# Refining a nanobody against an Imperialibacter sorting domain

The target was a secretion system C-terminal sorting domain-containing protein from an unclassified Imperialibacter, possibly just one domain of it. The binder was a 115-residue nanobody. All structures and binding effects described here were inferred by computation, not observed.

Target sequence: MAPAVTGVGDNLADKVQVYPNPAQSYIEVMLPDNITKASYRLTQISGQVVKYGDMQLNGGKTKITVEDIGPGVYLLDISGVRYTEVFRVIKN

Starting nanobody: QVQLVESGGGLVQAGGSLRLSCAASGFTDIIDLMAWYRQAPGKEREWVAAIIVIIGPKKYADSVKGRFTISRDNAKNTVYLQMNSLKPEDTAVYYCYVTALNRYWGQGTQVTVSA

Numbering runs sequentially along each chain, without an antibody scheme.

The starting nanobody lay along the target strand running from Thr84 to Arg88. Its framework residues Tyr37, Glu44, Glu46 and Trp47 held the start of that strand and the preceding loop. In CDR2, Ile52, Ile54 and Ile55 covered a largely nonpolar patch including target Ile45, Leu75 and Val86, while Lys59 paired with target Asp77. CDR3 gathered around target Glu85, and CDR1 reached target Arg88.

Each round applied several swaps to the incumbent, the best design so far, and kept them only if the variant ranked higher. Shared swaps share the credit or blame.

## Round 1: K58I/T99K/L101G

Thr99 in CDR3 hydrogen-bonded to target Glu85, while Lys58 and Leu101 had no lasting contacts. Modelled with the target, the variant was seemingly a stronger binder, and it became the incumbent.

Lys99 lay against Glu85 and hydrogen-bonded to the target's Val86 backbone. Gly101 grazed target Arg88, Ile58 stayed free, and the binder's Arg103 gained bonds to the backbone of target Ala13 and Val16. A positive charge beside Glu85 and a more flexible CDR3 may both have helped.

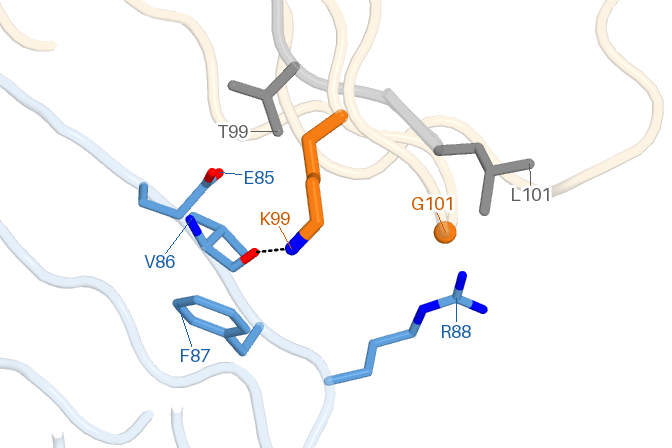
T99K/L101G near target Glu85, Val86, Phe87 and Arg88, with old side chains gray, new ones orange and target residues blue. Dashes in these pictures mark polar contacts in a single prediction; the text follows the consensus of the predictions, so the two can differ.

## Round 2: D29S/I52T/K99S

Ile52 rested on target Asp77 and Val86, Lys99 held Glu85 and the Val86 backbone, and Asp29 had no steady partner. With these swaps, the binder was predicted to bind far less readily.

Thr52 kept only Val86, Ser99 only hydrogen-bonded to Glu85, and Ser29 remained free. The smaller side chains probably left the target's strands poorly covered.

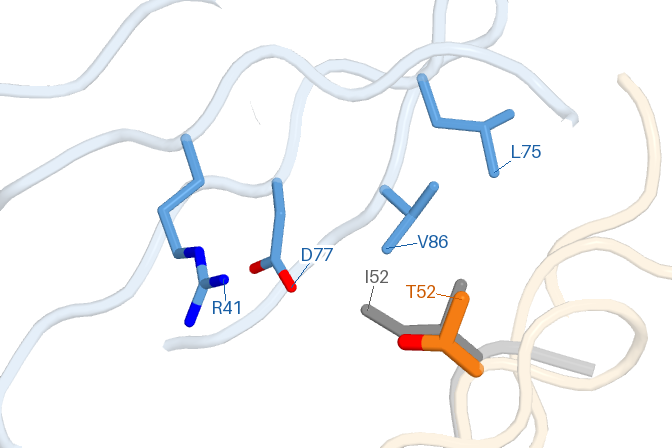
I52T with target Arg41, Leu75, Asp77 and Val86.

## Round 3: I52E/G101F

Ile52 spanned target Asp77 and Val86, and Gly101 just brushed Arg88. Edited this way, the nanobody was expected to bind much less strongly.

No reliable placement emerged, so the new contacts are unknown. Glutamate beside the acidic Asp77 would plausibly be repelled, and phenylalanine might crowd CDR3.

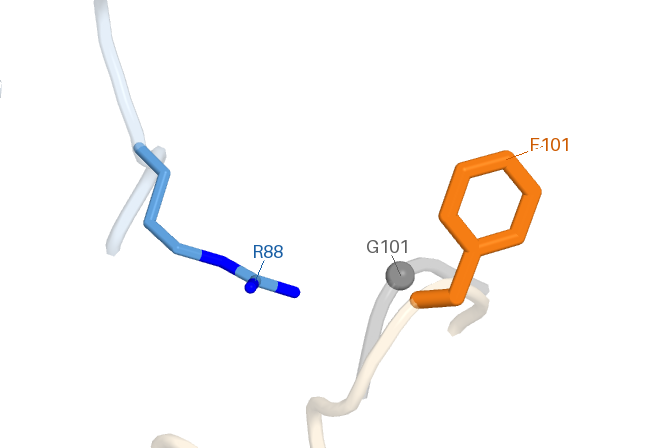
G101F laid onto the earlier design's pose, beside target Arg88.

## Round 4: D32H/Y97Q

Asp32 in CDR1 formed a salt bridge with target Arg88. Tyr97 in CDR3 touched target Ala13 and hydrogen-bonded to Glu85. After the swaps, the binder showed a large computed loss in affinity.

The modelled complex was too uncertain to read. Removing an aromatic ring from Glu85 could have mattered, as could the histidine.

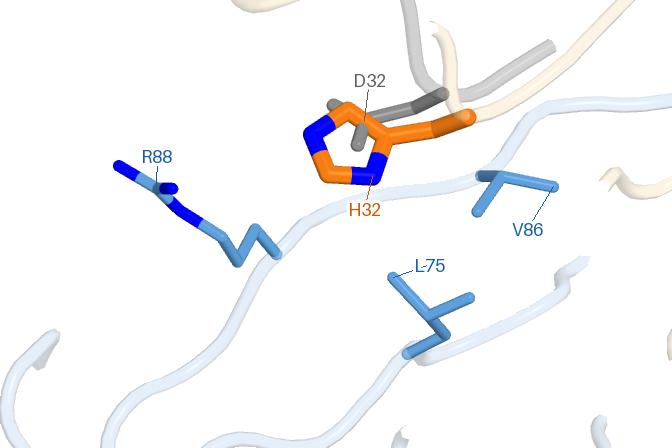
D32H with target Leu75, Val86 and Arg88.

## Round 5: P57R/A100S

Neither Pro57 in CDR2 nor Ala100 in CDR3 held the target steadily. The variant was predicted to bind more tightly than the incumbent and replaced it.

Arg57 formed a salt bridge with target Asp77 and lay against Arg41, despite their like charges. Ser100 skimmed target Arg88. The binder's Lys59 settled against target Thr84, while Ile55 left Thr43. The added charge pair seems the likeliest benefit.

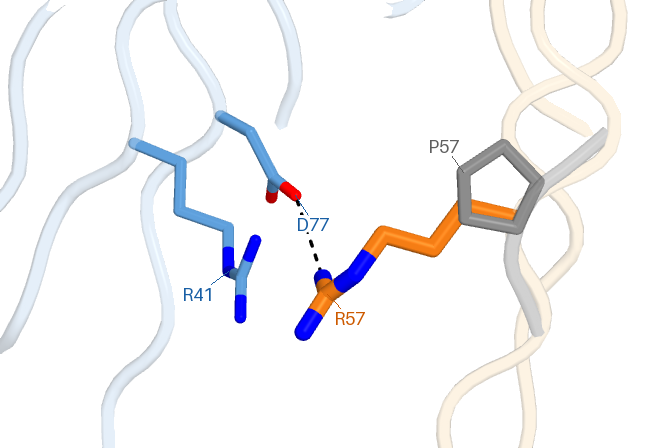
P57R with target Arg41 and Asp77.

## Round 6: D32G/K99R

Asp32 paired with target Arg88, and Lys99 touched Glu85 and bonded to the Val86 backbone. In the modelled complex, this variant appeared to be a weaker binder.

Gly32 scarcely reached Val86. Arg99 made a salt bridge with Glu85 and touched target Phe87, but lost the backbone bond. The binder's Asp29 also lost a salt bridge it had acquired with Arg88. The new charge pair apparently could not offset a looser CDR1.

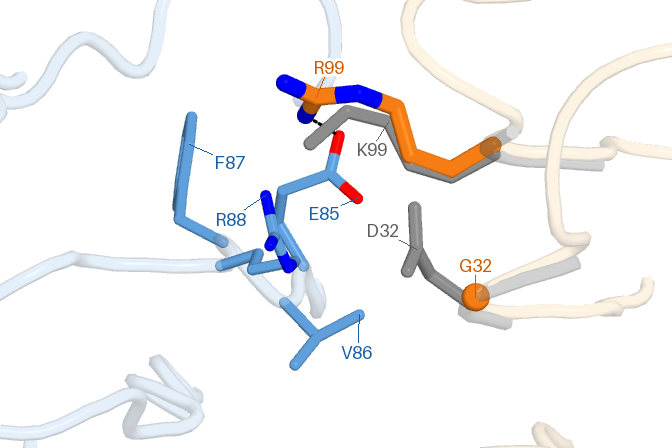
K99R/D32G with target Glu85, Val86, Phe87 and Arg88.

## Round 7: D29F/L33T/R57P

Asp29 paired with target Arg88, Leu33 covered Glu85 and Val86, and Arg57 engaged Asp77 and Arg41. The edited binder was predicted to bind far less readily.

Phe29 leaned on Arg88, Thr33 hardly met Val86, and Pro57 lost hold of the target. The binder's Trp47 also lost its bonds to the backbone of target Gly80 and Val81. Giving up salt bridges and nonpolar cover together probably loosened the interface broadly.

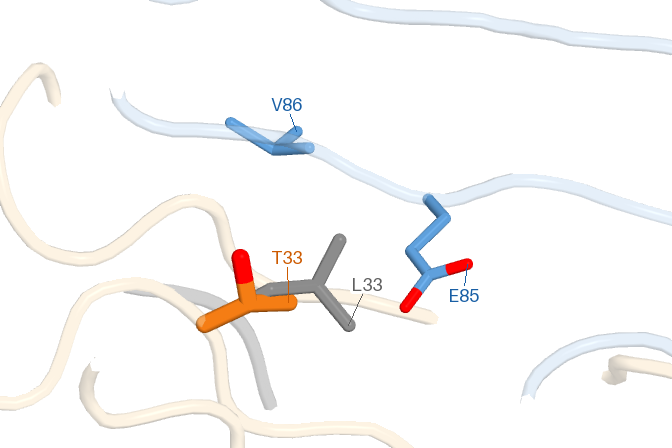
L33T with target Glu85 and Val86.

## Round 8: L33Y/Y97K

Leu33 sat against target Glu85 and Val86, while Tyr97 touched and hydrogen-bonded to Glu85. With both changed, the nanobody was expected to bind less strongly.

Tyr33 kept the leucine's contacts and added a hydrogen bond to Glu85. Lys97 left Glu85 for a salt bridge with target Asp14. That flexible pairing may have been a poor substitute for a seated ring.

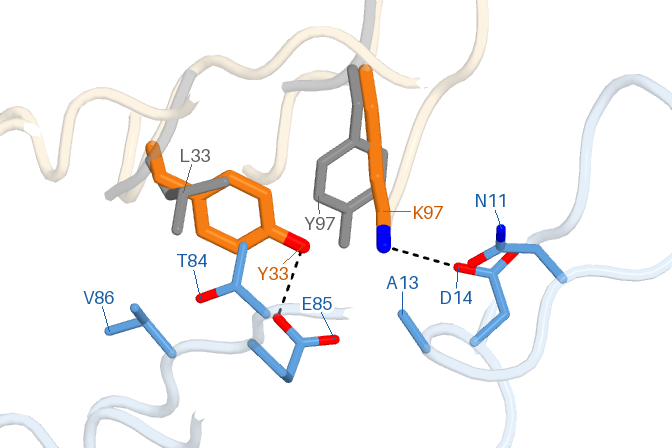
L33Y/Y97K with target Asn11, Ala13, Asp14, Thr84, Glu85 and Val86.

## Round 9: K59R/Y97D/K99R

Lys59 paired with target Asp77 and hydrogen-bonded to Ser79 and Thr84. Tyr97 and Lys99 both met target Glu85. The swaps brought a steep drop in predicted affinity.

The binder shifted on the target. Arg59 kept only Ser79, Asp97 had no stable partner, and Arg99 paired with Glu85 without the backbone bond. Arginine may fit the Lys59 site badly, and Glu85 probably repelled the new aspartate.

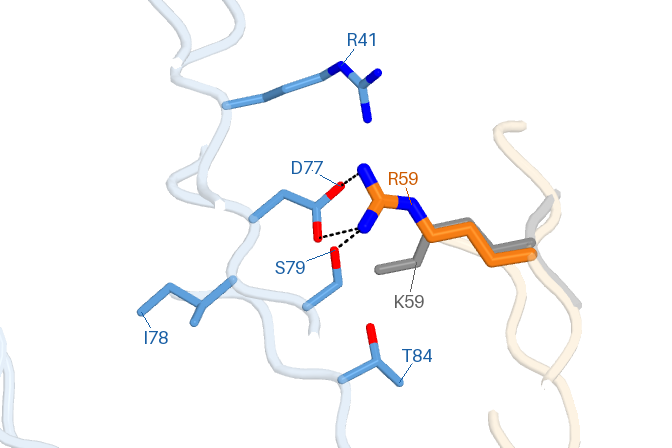
K59R with target Arg41, Asp77, Ile78, Ser79 and Thr84.

## Round 10: I52H/I55M/K59N

Within CDR2, Ile52 touched target Asp77, Ile55 touched Gly47 and Leu75, and Lys59 linked Asp77, Ser79 and Thr84. The variant was computed to bind much less tightly than the incumbent.

His52 hydrogen-bonded to Asp77, and Met55 spread onto target Thr43 and Ile45, but Asn59 made no lasting contact. Those gains apparently could not replace the lysine's reach and charge.

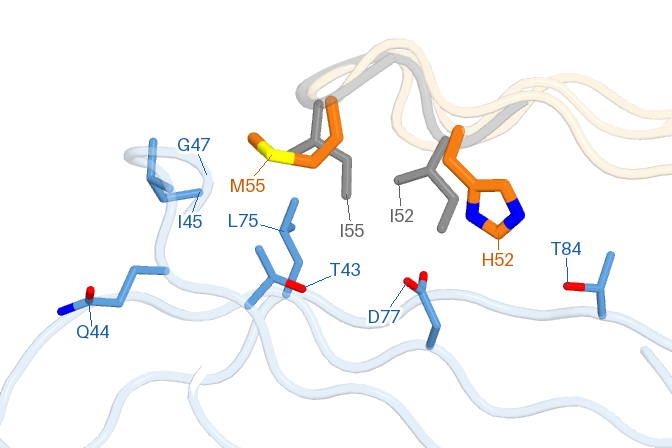
I55M/I52H with target Thr43, Gln44, Ile45, Gly47, Leu75, Asp77 and Thr84.

## Round 11: I52H/K99N

Ile52 lay against target Asp77, and Lys99 against Glu85 with its bond to the Val86 backbone. As modelled, the variant seemed a far weaker binder.

His52 bonded to Asp77 and touched Val86, while Asn99 bonded to both Glu85 and the Val86 backbone. The binder's Asp29 lost its salt bridge with target Arg88. The contacts hardly explain so large a fall, though burying a polar histidine or losing the lysine's charge might.

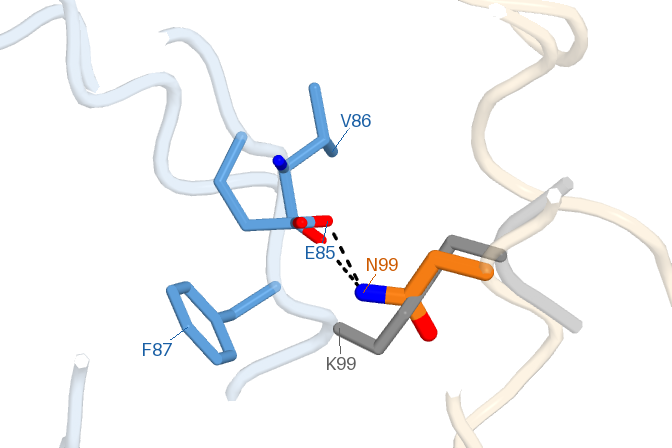
K99N with target Glu85, Val86 and Phe87.

## Round 12: I30W/K59D/S100L

Ile30 and Ser100 only grazed target Arg88, whereas Lys59 held Asp77, Ser79 and Thr84. The binder was now predicted to bind less readily.

Trp30 rested on Arg88, and Leu100 remained marginal. Asp59 abandoned the lysine's partners for a salt bridge with target Arg41, and the binder's Trp47 lost its bond to the Gly80 backbone. The reversed charge found a partner, but probably a less useful one.

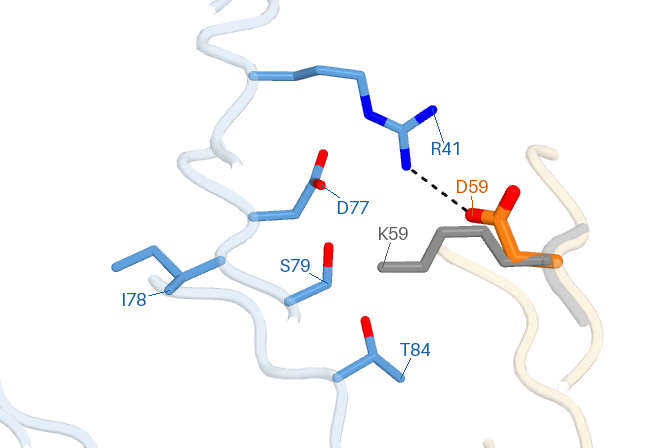
K59D with target Arg41, Asp77, Ile78, Ser79 and Thr84.

## Round 13: D32L/N102G

Asp32 formed its salt bridge with target Arg88, and Asn102 in CDR3 had no regular contact. Edited this way, the nanobody was expected to bind more strongly, and it became the incumbent.

Leu32 nestled against target Phe87 and Arg88, while Gly102 stayed free. The binder's Asp29 also stopped pairing with Arg88, so these salt bridges were apparently dispensable. Leucine may supply nonpolar contact that histidine and glycine did not, though Gly102 could also have eased the CDR3 turn.

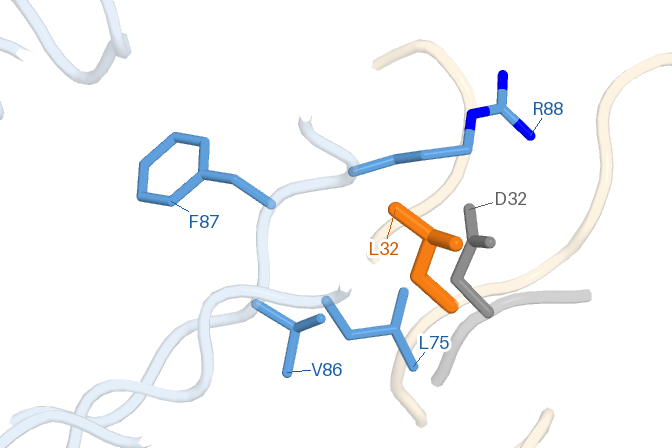
D32L with target Leu75, Val86, Phe87 and Arg88.

## Round 14: L33Y/I54L/I55R

Leu33 touched target Val86, Ile54 covered Ile45 and Leu75, and Ile55 met Ile45 and Gly47. After these swaps, computed affinity fell far below the incumbent's.

The variant could not be placed with confidence. Arginine on the nonpolar patch is a plausible cause, although Tyr33 had also appeared in a losing variant.

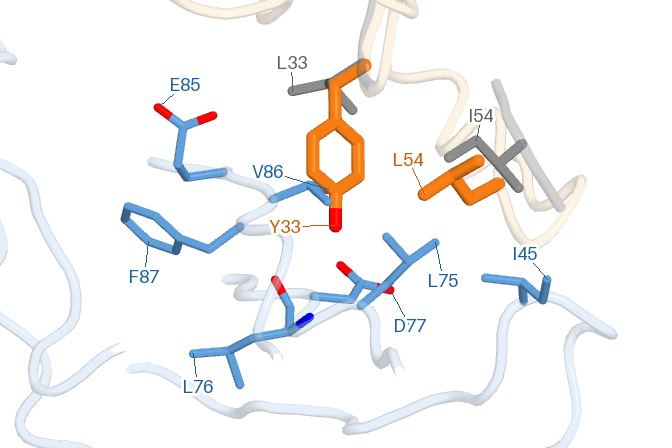
L33Y/I54L laid onto the earlier design's pose, with target Ile45, Leu75, Leu76, Asp77, Glu85, Val86 and Phe87.

## Round 15: I54F/K99R

Ile54 covered target Ile45 and Leu75. Lys99 by now had a salt bridge with Glu85 as well as its bond to the Val86 backbone. The variant was predicted to bind much less tightly than the incumbent.

Phe54 kept the same partners. Arg99 retained the backbone bond and reached target Phe87, but lacked the salt bridge. These modest changes leave the size of the loss unexplained; both side chains may simply have been too bulky.

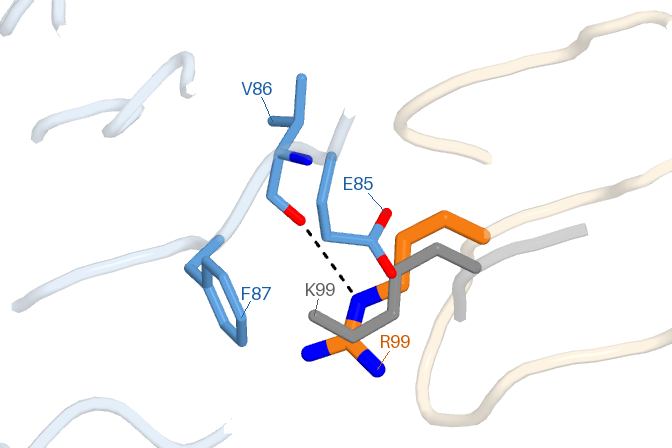
K99R with target Glu85, Val86 and Phe87.

## Round 16: R57W/Y97N

Arg57 paired with target Asp77 alongside Arg41, and Tyr97 bonded to Glu85. Modelled in the complex, the variant looked a far weaker binder.

Trp57 spread across target Arg41, Thr43, Gly47 and Val49, while Asn97 lost contact. The broader coverage apparently did not compensate for losing the Asp77 salt bridge and the tyrosine.

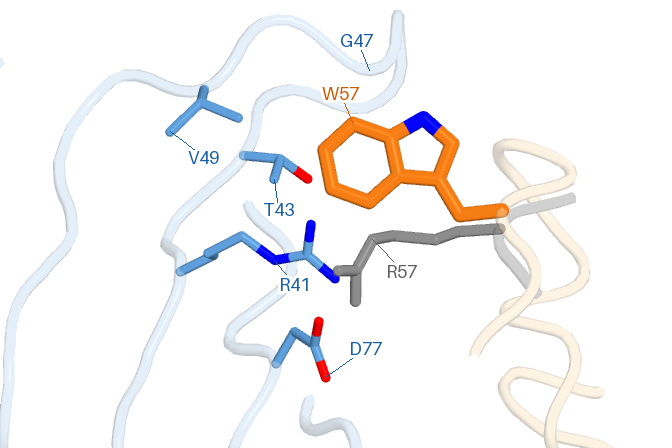
R57W with target Arg41, Thr43, Gly47, Val49 and Asp77.

## Round 17: K99R/R103V

Lys99 held target Glu85 and the Val86 backbone. Arg103 paired with target Asp10 and bonded to the backbone of Ala13 and Val16. With the swaps, the binder was predicted to bind less readily.

Arg99 paired with Glu85 and touched Phe87 but dropped the backbone bond. Val103 made only glancing contacts. Being short and nonpolar, it probably released the target's N-terminal segment.

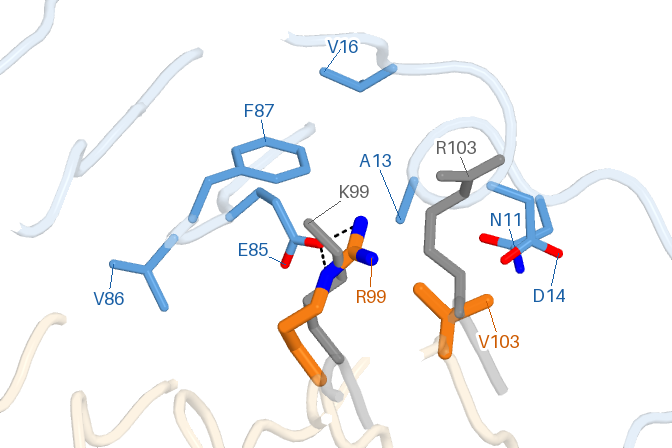
R103V/K99R with target Asn11, Ala13, Asp14, Val16, Glu85, Val86 and Phe87.

## Round 18: A50V/I52D

Ala50 in CDR2 lightly touched target Thr84, and Ile52 spanned Asp77 and Val86. So edited, the nanobody was expected to bind much less strongly.

No dependable binding arrangement was found. As with glutamate earlier, an acid at position 52 would likely repel Asp77, and valine may have crowded Thr84.

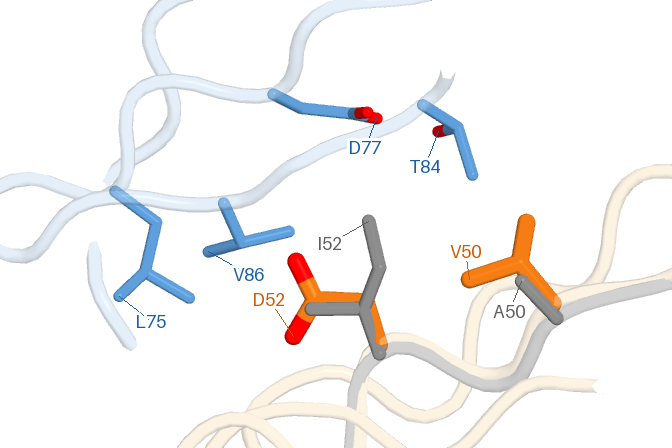
I52D/A50V laid onto the earlier design's pose, with target Leu75, Asp77, Thr84 and Val86.

## Round 19: L33E/A50N/I52V

Leu33 and Ile52 both met target Val86, Ile52 also reached Asp77, and Ala50 skimmed Thr84. The swaps produced a large loss in predicted affinity.

Glu33 bonded to the Val86 backbone and Asn50 to Thr84, while Val52 kept only Val86. The binder's Lys59 lost both its Asp77 salt bridge and its Thr84 bond. The new polar contacts seem to have come at the expense of better ones.

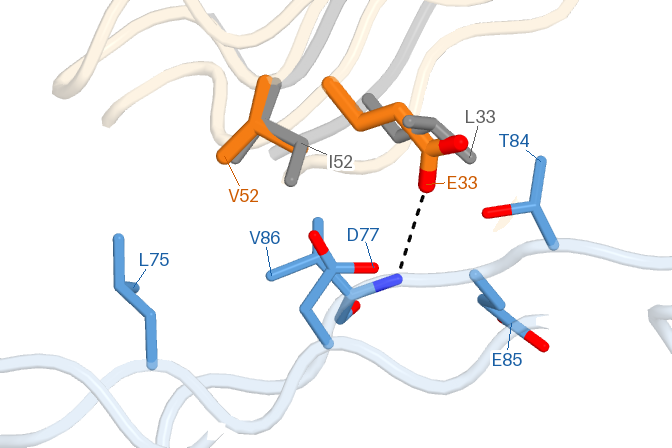
L33E/I52V with target Leu75, Asp77, Thr84, Glu85 and Val86.

## The final design

The best design came from round 13 and carried D32L/P57R/K58I/T99K/A100S/L101G/N102G. It was predicted to bind far better than the start, with a confidently modelled interface.

Final nanobody: QVQLVESGGGLVQAGGSLRLSCAASGFTDIILLMAWYRQAPGKEREWVAAIIVIIGRIKYADSVKGRFTISRDNAKNTVYLQMNSLKPEDTAVYYCYVKSGGRYWGQGTQVTVSA

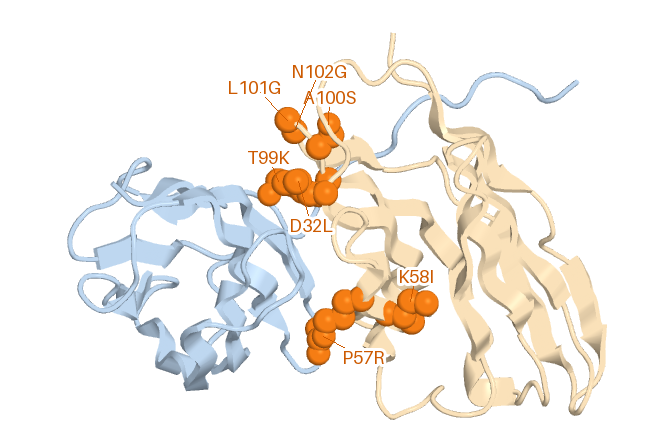
The whole final complex, with the target pale blue, the binder pale orange and side chains that differ from the start as orange spheres.

## What this target wants

The predictions favored positive charges facing the target's acids: binder Arg57 and Lys59 at Asp77, Lys99 at Glu85, and Arg103 at Asp10. Shape seemed to matter too, since every variant with arginine replacing Lys59 or Lys99 lost ground. So did every variant lacking Tyr97, whose ring and hydroxyl met target Glu85.

They also favored aliphatic side chains of moderate size: binder Leu32 at target Phe87 and Arg88, Leu33 and Ile52 over Val86, and Ile54 and Ile55 around Ile45. Small residues at binder positions 100 to 102 accompanied the gains. Framework Tyr37, Glu44, Glu46 and Trp47 gripped target Gly80 to Thr84 in both the starting and final designs, but were never varied.

The predictions disfavored replacing binder Ile52, even with valine, and variants with an acid there could not be placed at all. They also argued against acids at binder positions 59 and 97, and against trading established contacts for extra bulk or new hydrogen bonds. Because no swap was tested alone, these preferences remain inferences from combinations.